The starting design was a 63-residue minibinder that laid its second and third helices against a largely helical face of its target, a PIR superfamily protein from Bacteroidota. All structures and binding outcomes described here were computed, not measured.

Target sequence: MKTLLTEIYEHDTDVDVTHKINTIELENWINHLKYIKKELKNLIGLYSKDLTNRINDQVVLQKFQKKEIENDTLLNALYNYMNSRKGISECEDTQCDLAYINEHESYRRSYLYHLDKYRRLKDDFFKKVKGKFNLLNINPSGL

Starting binder: NNLSDEELYEMLSKPQKEFYEKLEEELEKAKKAFKEGKISEEEFKRIKNIILVWMKFVLGSPV

Predicted complex (target, then binder):
Amino acid sequence: MKTLLTEIYEHDTDVDVTHKINTIELENWINHLKYIKKELKNLIGLYSKDLTNRINDQVVLQKFQKKEIENDTLLNALYNYMNSRKGISECEDTQCDLAYINEHESYRRSYLYHLDKYRRLKDDFFKKVKGKFNLLNINPSGL
Amino acid sequence: NNLSDEELYEMLSKPQKEFYEKLEEELEKAKKAFKEGKISEEEFKRIKNIILVWMKFVLGSPV
Repeated sequence: MKTLLTEIYEHDTDVDVTHKINTIELENWINHLKYIKKELKNLIGLYSKDLTNRINDQVVLQKFQKKEIENDTLLNALYNYMNSRKGISECEDTQCDLAYINEHESYRRSYLYHLDKYRRLKDDFFKKVKGKFNLLNINPSGL
Repeated sequence: NNLSDEELYEMLSKPQKEFYEKLEEELEKAKKAFKEGKISEEEFKRIKNIILVWMKFVLGSPV
């Protein structure tokens, strides 16, 4: 599904356009989940180091580690879904096309739900950690 | 497109903005403590690096 396959032409049917838009959307979801993967790795690494800074809440760390697994699970599911979309070129009737479109809608809902839960987790984290972030009280011991 | 730190800050949620401002406060406290000789240059650099890393993380998390 490269750039040539995502160009919209006047001869495209409405179904062709829908599949192309869905391809672009899926590529964006994958790129965004890859970004979230890096963000979670960085956060978990930062928070684990802060065990020596006494702001660590082990429940919070476990929540982010669980979210990292959930993000990887969805990312892998989206890669498998992207590969399965190669079958769209073999669709011979409207029912085939609708099945792909309905599957895409299901992934859209899962993706948006995942993003909402992650945003809320981050907001809850920032609320909680704000009051605990007093760096001058941290000794340079070998903790 | 790359946004400036000021543009990214304006996109943050209220809890994110408040945490970012706490980081700014902690940086100013560390600068003052270093000027007053209460912490070493090594400790100031360590604290500053921690703050800058967290600031970068927060600005990378809008919406």

Binder helix 2 ran along the target from Asp123 to Leu136. Helix 3 reached across to target Leu43 and Leu46, and the binder's tail lay near target Glu39 and Lys122.

The first mutant combined p.Ile47Met, p.Val53Glu and p.Gly60Asp, and was expected to strengthen the complex. Glu53 still touched target Leu46 and added a salt bridge to Lys49, a plausible source of the gain, though it was not tested alone. Met47 retained target Leu136 but lost Leu135, while Asp60 preserved a backbone hydrogen bond to target Tyr35. This mutant became the current lead.

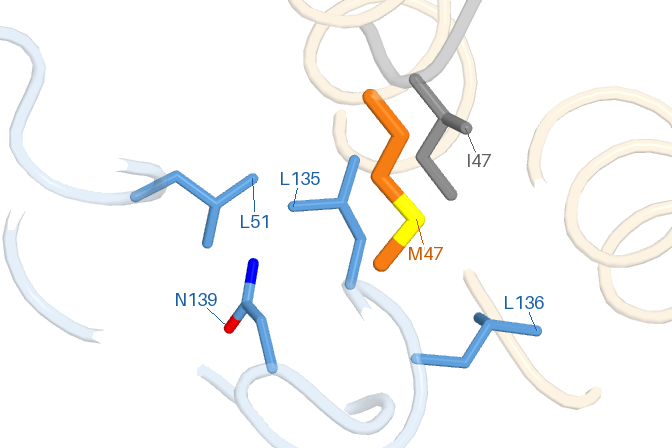
Close-up of p.Ile47Met with target Leu51, Leu135 and Leu136, showing the old side chain in gray, the new in orange and target residues in blue. Dashes in these pictures mark polar contacts in a single prediction; a bond that most other predictions lack is treated as absent in the text.

For the binder carrying p.Pro15Glu, p.Glu53Lys and p.Ser61Gln, predicted association was strongly disfavored relative to the current lead. Glu15 brought a negative charge close to target Asp123, and Lys53 forfeited the salt bridge to target Lys49, so electrostatics probably contributed. Gln61 left target Glu39 and only grazed Tyr35.

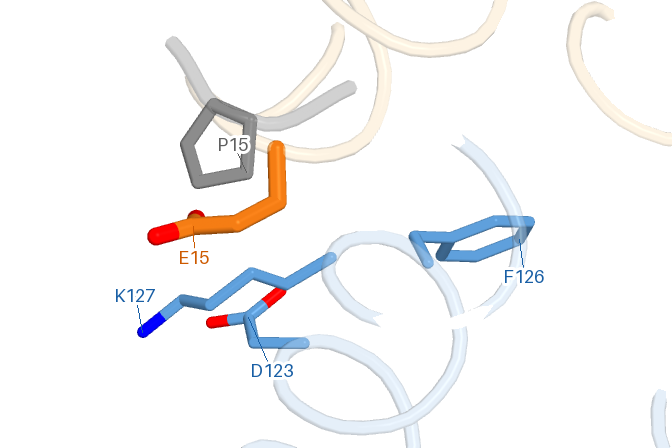
The p.Pro15Glu mutation beside target Asp123, Phe126 and Lys127.

The binder with p.Gln16Asn, p.Phe19Met and p.Glu53Ala was predicted to fall far short of the current lead. It could not be placed reliably, leaving its contacts unknown. The mutations altered side chains that had met target Phe126 and removed the acid paired with Lys49.

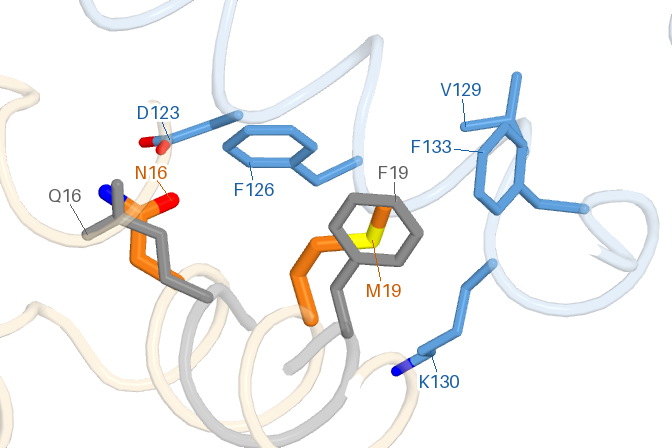
The p.Phe19Met and p.Gln16Asn mutations with target Phe126, Val129, Lys130 and Phe133.

Together, p.Phe57Val and p.Val63Thr were expected to strengthen the complex. The smaller Val57 gave up target Phe126 but kept Asn42, Leu43 and Leu46. Val63 had rested against target Asp123 and Phe126, whereas Thr63 hydrogen-bonded to Glu39 through its side chain and to Glu39 and Arg119 through its backbone. The hydroxyl may have anchored the tail in these charged surroundings, although neither mutation was isolated. Both were carried into the current lead.

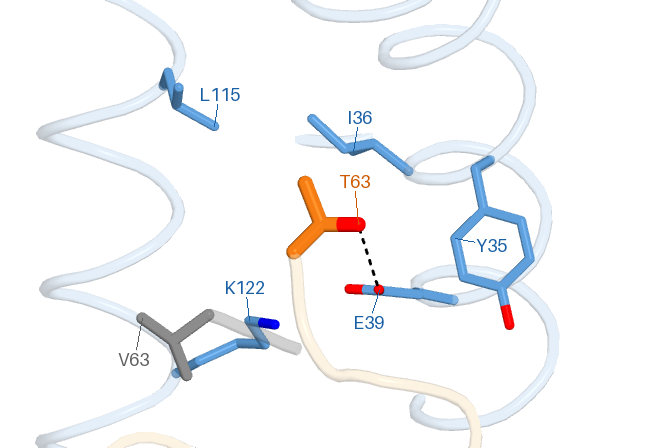
The p.Val63Thr mutation near target Tyr35, Glu39 and Lys122, with the old binder laid onto the new pose.

With p.Pro15Gly and p.Arg46Gln, modelled association was heavily disfavored. Pro15 had lain against target Asp123 and Lys127, but glycine only brushed Phe126, and binder position 46 had no stable contact in either form. Losing the proline ring probably cost both contact surface and rigidity near the start of helix 2.

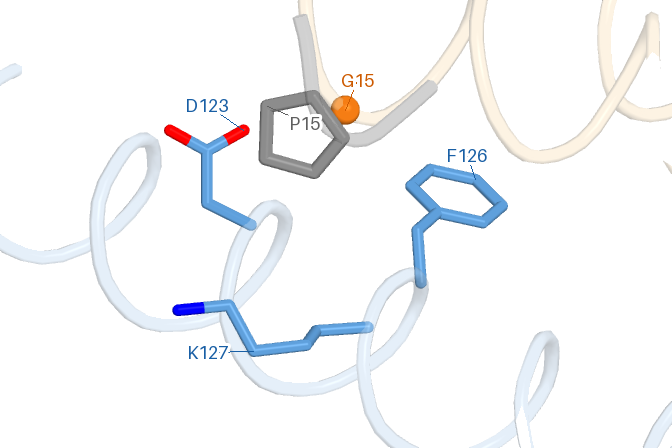
The p.Pro15Gly mutation with target Asp123, Phe126 and Lys127.

The mutant bearing p.Glu26Pro, p.Glu53Phe and p.Ser61Gly was predicted to underperform the current lead by a wide margin. No dependable binding mode emerged. Proline may have distorted helix 2 where Glu26 had hydrogen-bonded to the backbone of target Leu135, and phenylalanine could not form a salt bridge with target Lys49.

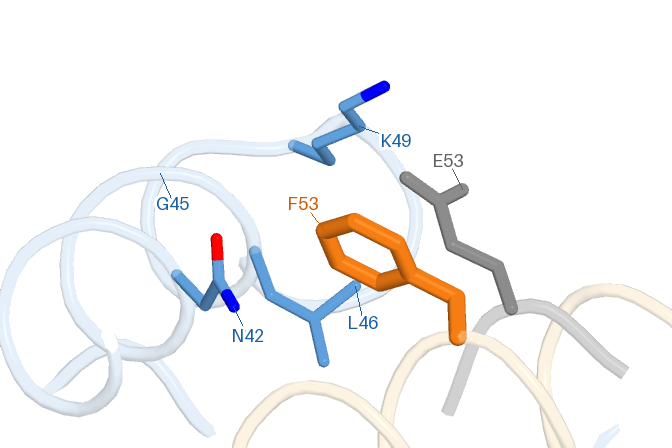
The p.Glu53Phe mutation near target Leu46 and Lys49, with the mutant laid onto the earlier design's pose.

Introducing p.Trp54Met, p.Ser61Lys and p.Pro62Phe was expected to weaken the complex greatly. The placement was again uncertain. Trp54 had spanned target Leu46, Ile55, Phe125 and Phe133, a hydrophobic patch that methionine might fill poorly, but the tail mutations could also have contributed.

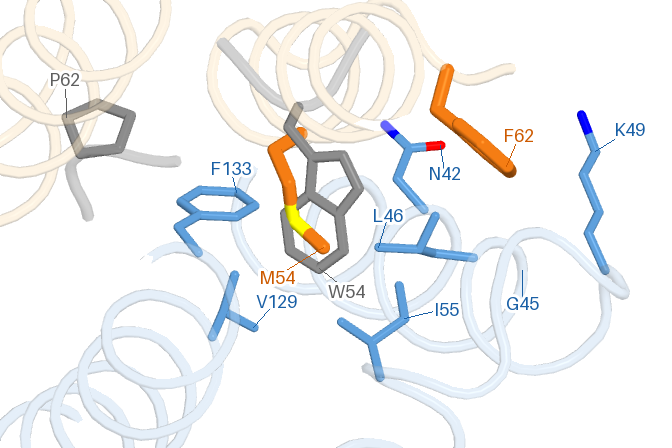
The p.Trp54Met and p.Pro62Phe mutations, with target Leu46, Ile55, Val129 and Phe133.

For the binder carrying p.Phe19Leu and p.Thr63His, computed association was much less favorable than for the current lead. Leu19 kept target Phe126, Val129 and Lys130 but no longer reached Phe133. His63 held on to target Arg119 while losing the hydrogen bonds to Glu39.

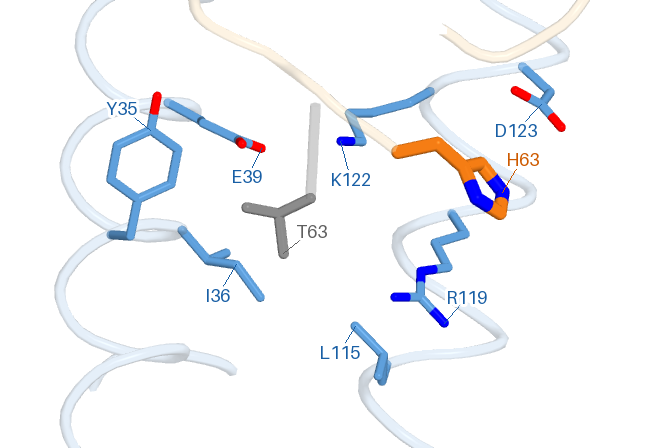
The p.Thr63His mutation among target Glu39, Arg119 and Lys122.

The binder with p.Lys22Leu, p.Val57Arg and p.Ser61Ala was predicted to bind far more weakly than the current lead. Leu22 could not reproduce the lysine's hydrogen bonds to target Phe133 and Asn134. Arg57 gained hydrogen bonds to target Asn42 but left Leu43 and approached the like-charged Lys49. Ala61 kept the serine's contacts and added target Leu43.

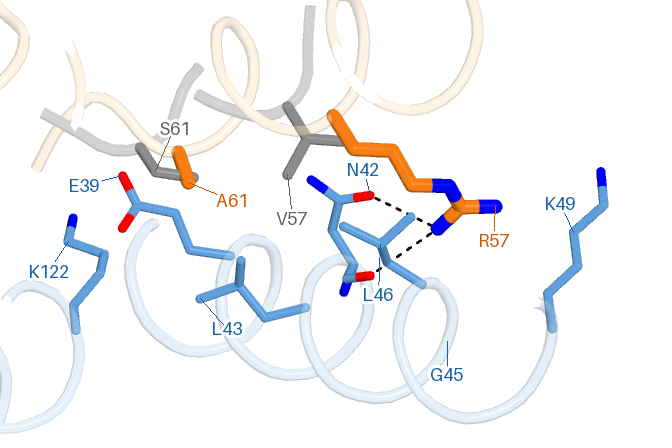
The p.Val57Arg and p.Ser61Ala mutations with target Glu39, Asn42, Leu43 and Lys49.

Pairing p.Pro15Asn with p.Val58Trp was expected to destabilize the complex severely. Asn15 gained hydrogen bonds to target Asp123 and Lys130, yet the binder shifted. Trp58 lost the valine's contact with target Phe126 and scarcely met Tyr35 and Glu39, suggesting that it was too bulky for the original site.

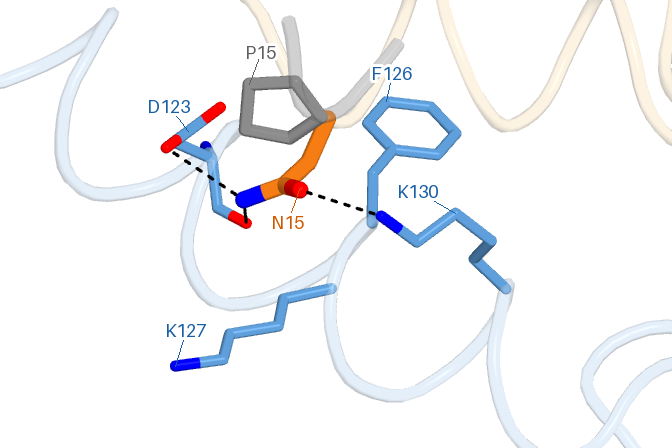
The p.Pro15Asn mutation with target Asp123, Phe126, Lys127 and Lys130.

For the mutant containing p.Ile51Met and p.Thr63Met, predicted association was strongly disfavored. Met51 still met target Leu135, although binder Met47 no longer did. Met63 lay against target Arg119 and Lys122 without the threonine's hydrogen bonds. As with histidine, losing the link to target Glu39 may have mattered.

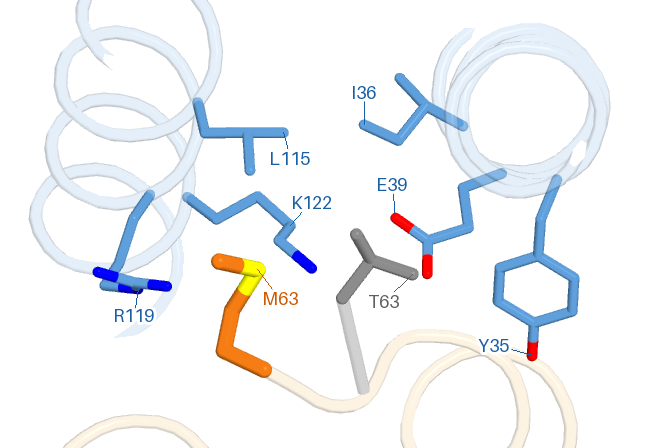
The p.Thr63Met mutation among target Glu39, Arg119 and Lys122.

The binder with p.Glu18Asp, p.Lys29Met and p.Pro62Val was predicted to underperform the current lead. The shorter Asp18 touched target Lys130 but lost the salt bridge, and Val62 gave up the proline's contact with target Tyr35. Met29, like the lysine, only skimmed target Leu136.

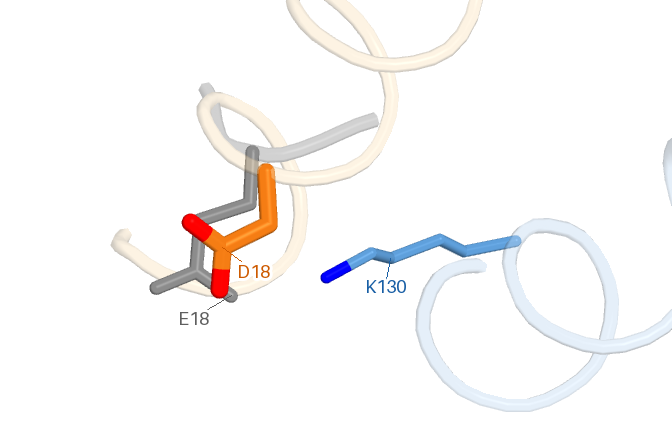
The p.Glu18Asp mutation beside target Lys130.

The mutations p.Lys29Ile and p.Trp54Val were expected to weaken the complex greatly. Ile29 made fuller contact with target Leu136, but Val54 met only Leu51, abandoning the whole patch that tryptophan had covered. That loss of buried hydrophobic surface was the likelier cause.

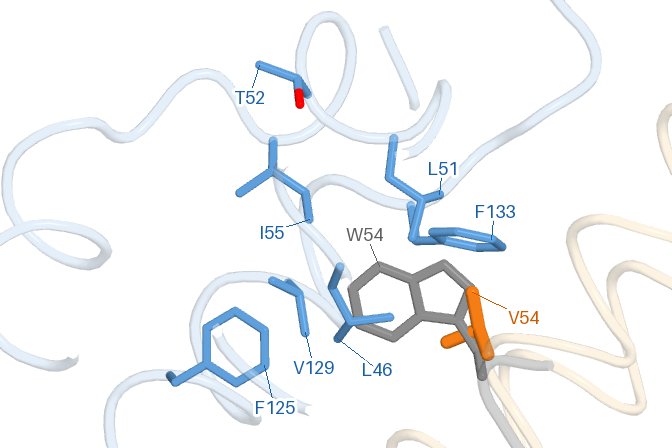
The p.Trp54Val mutation with target Leu46, Leu51, Ile55, Phe125 and Phe133.

For the binder carrying p.Glu18Asp and p.Leu23Gln, modelled association was far less favorable. Here Asp18 kept the salt bridge to target Lys130. Gln23 still touched target Phe133, but binder Phe19 lost that ring, and Glu26 lost its hydrogen bond to target Leu135. A polar residue may have unsettled this hydrophobic cluster.

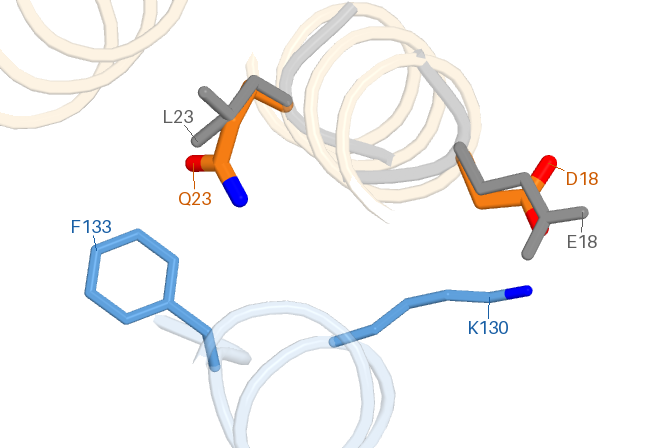
The p.Glu18Asp and p.Leu23Gln mutations with target Lys130 and Phe133.

The mutant with p.Ser13His, p.Gln16Met and p.Ser61Lys was predicted to trail the current lead badly. Ser13 had hydrogen-bonded to target Asp123, Gln16 had met Phe126, and Ser61 had sat between Glu39 and Lys122. Without a trustworthy model of the complex, the effect could not be traced to any one replacement.

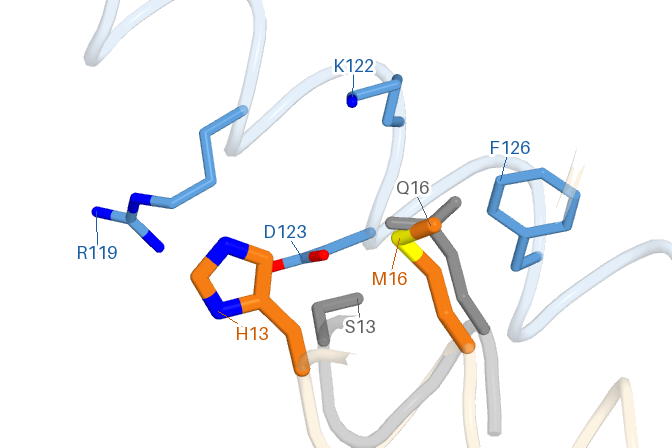
The p.Gln16Met and p.Ser13His mutations near target Lys122, Asp123 and Phe126.

Combining p.Phe19Met, p.Lys29His and p.Arg46Glu was expected to weaken the complex substantially. Met19 retained all of the phenylalanine's partners, His29 remained marginal, and Glu46 found no lasting partner. These contacts did not explain the result, although binder Thr63 lost its hydrogen bonds to target Glu39.

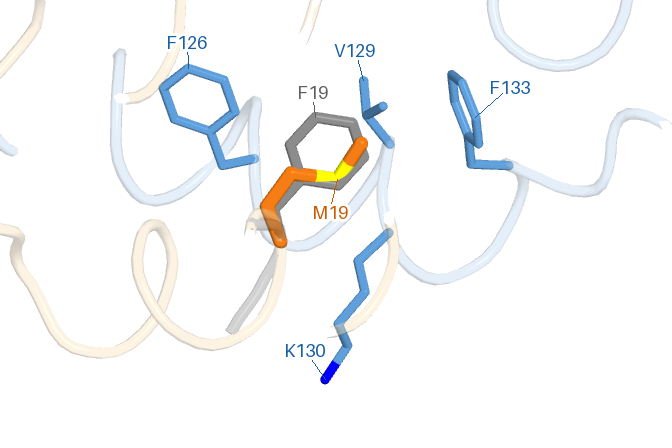
The p.Phe19Met mutation with target Phe126, Val129, Lys130 and Phe133.

With p.Glu18Asp and p.Asp60Gln, predicted association was disfavored relative to the current lead. Asp18 lacked the salt bridge to target Lys130, while Gln60 preserved the backbone hydrogen bond to target Tyr35. Elsewhere, binder Trp54 lost target Ile55, and Thr63 lost its bonds to Glu39.

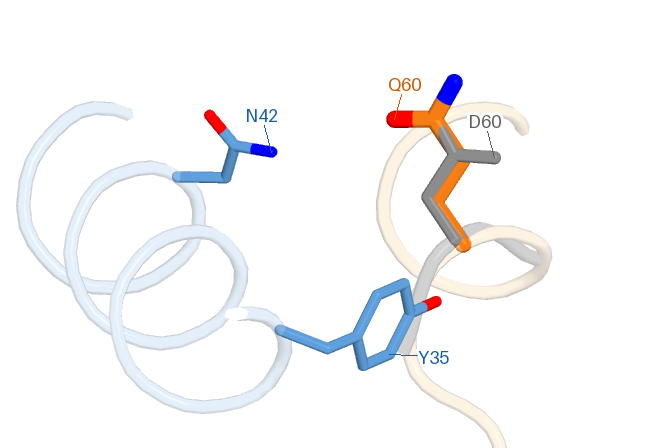
The p.Asp60Gln mutation near target Tyr35 and Asn42.

The binder with p.Pro15Glu, p.Ser61Met and p.Pro62Val was predicted to fall well below the current lead. Met61 reached target Leu43 and Phe126 but lost the backbone hydrogen bond to Lys122. Glu15 again approached the like-charged target Asp123, and Val62 lost Tyr35, so the added hydrophobic contact apparently did not compensate.

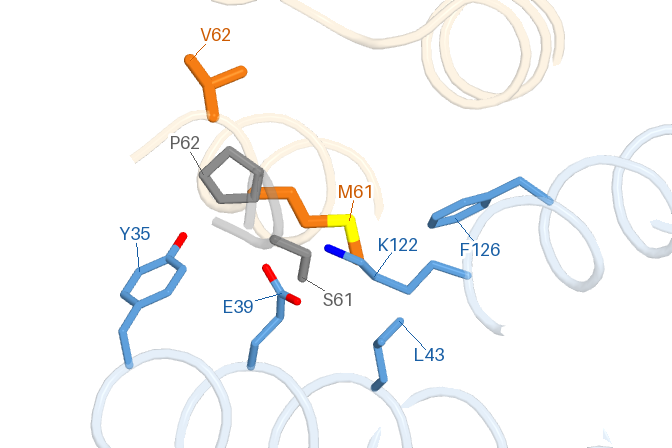
The p.Ser61Met and p.Pro62Val mutations with target Tyr35, Glu39, Leu43, Lys122 and Phe126.

The pair p.Glu26Asp and p.Ile50Met was expected to weaken the complex greatly. Asp26 kept target Phe133 but lost Asn134 and the hydrogen bond to the Leu135 backbone, presumably for lack of reach. Met50 only grazed target Leu135, and binder Ala33 and Met47 lost contacts in the same region.

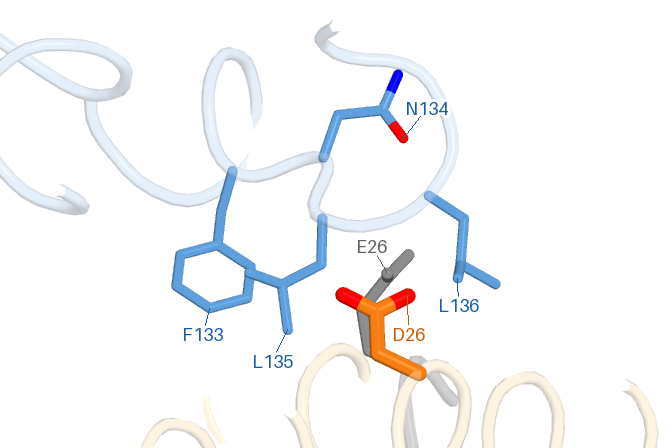
The p.Glu26Asp mutation with target Phe133, Asn134, Leu135 and Leu136.

The best design overall was therefore the fourth mutant, carrying p.Ile47Met, p.Val53Glu, p.Phe57Val, p.Gly60Asp and p.Val63Thr. Its interface was modelled with confidence, and it was predicted to bind far better than the starting design.

Final binder: NNLSDEELYEMLSKPQKEFYEKLEEELEKAKKAFKEGKISEEEFKRMKNIILEWMKVVLDSPT

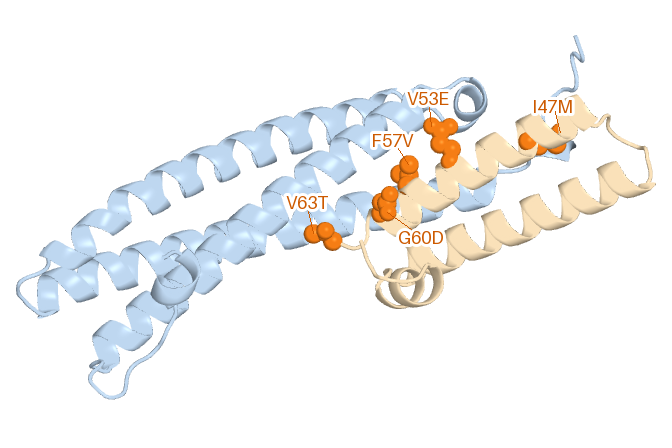
The whole final complex, with the target in pale blue, the binder in pale orange and side chains that differ from the start as orange spheres.

Because mutations always came in groups, the preferences at individual positions remained inferences. The predictions favored a hydrophobic core on the binder: a large aromatic Trp54 across target Leu46, Ile55, Phe125 and Phe133, with Phe19 and Leu23 also meeting Phe133. Compact valines at 57 and 58 suited target Leu43 and Phe126, respectively, while Met47, Ile50 and Ile51 covered Leu135. Around this core, they favored glutamates at binder positions 18, 26 and 53, reaching target Lys130, the Leu135 backbone and Lys49, and Lys22 bonding to target Asn134. Rigid prolines at 15 and 62 were preferred, as were a small Ser61 and a hydroxyl-bearing Thr63 beside target Glu39. The predictions argued against placing an acid near target Asp123 or a base near Lys49, and against shrinking binder Trp54, enlarging Val58 or shortening the glutamates at 18 and 26.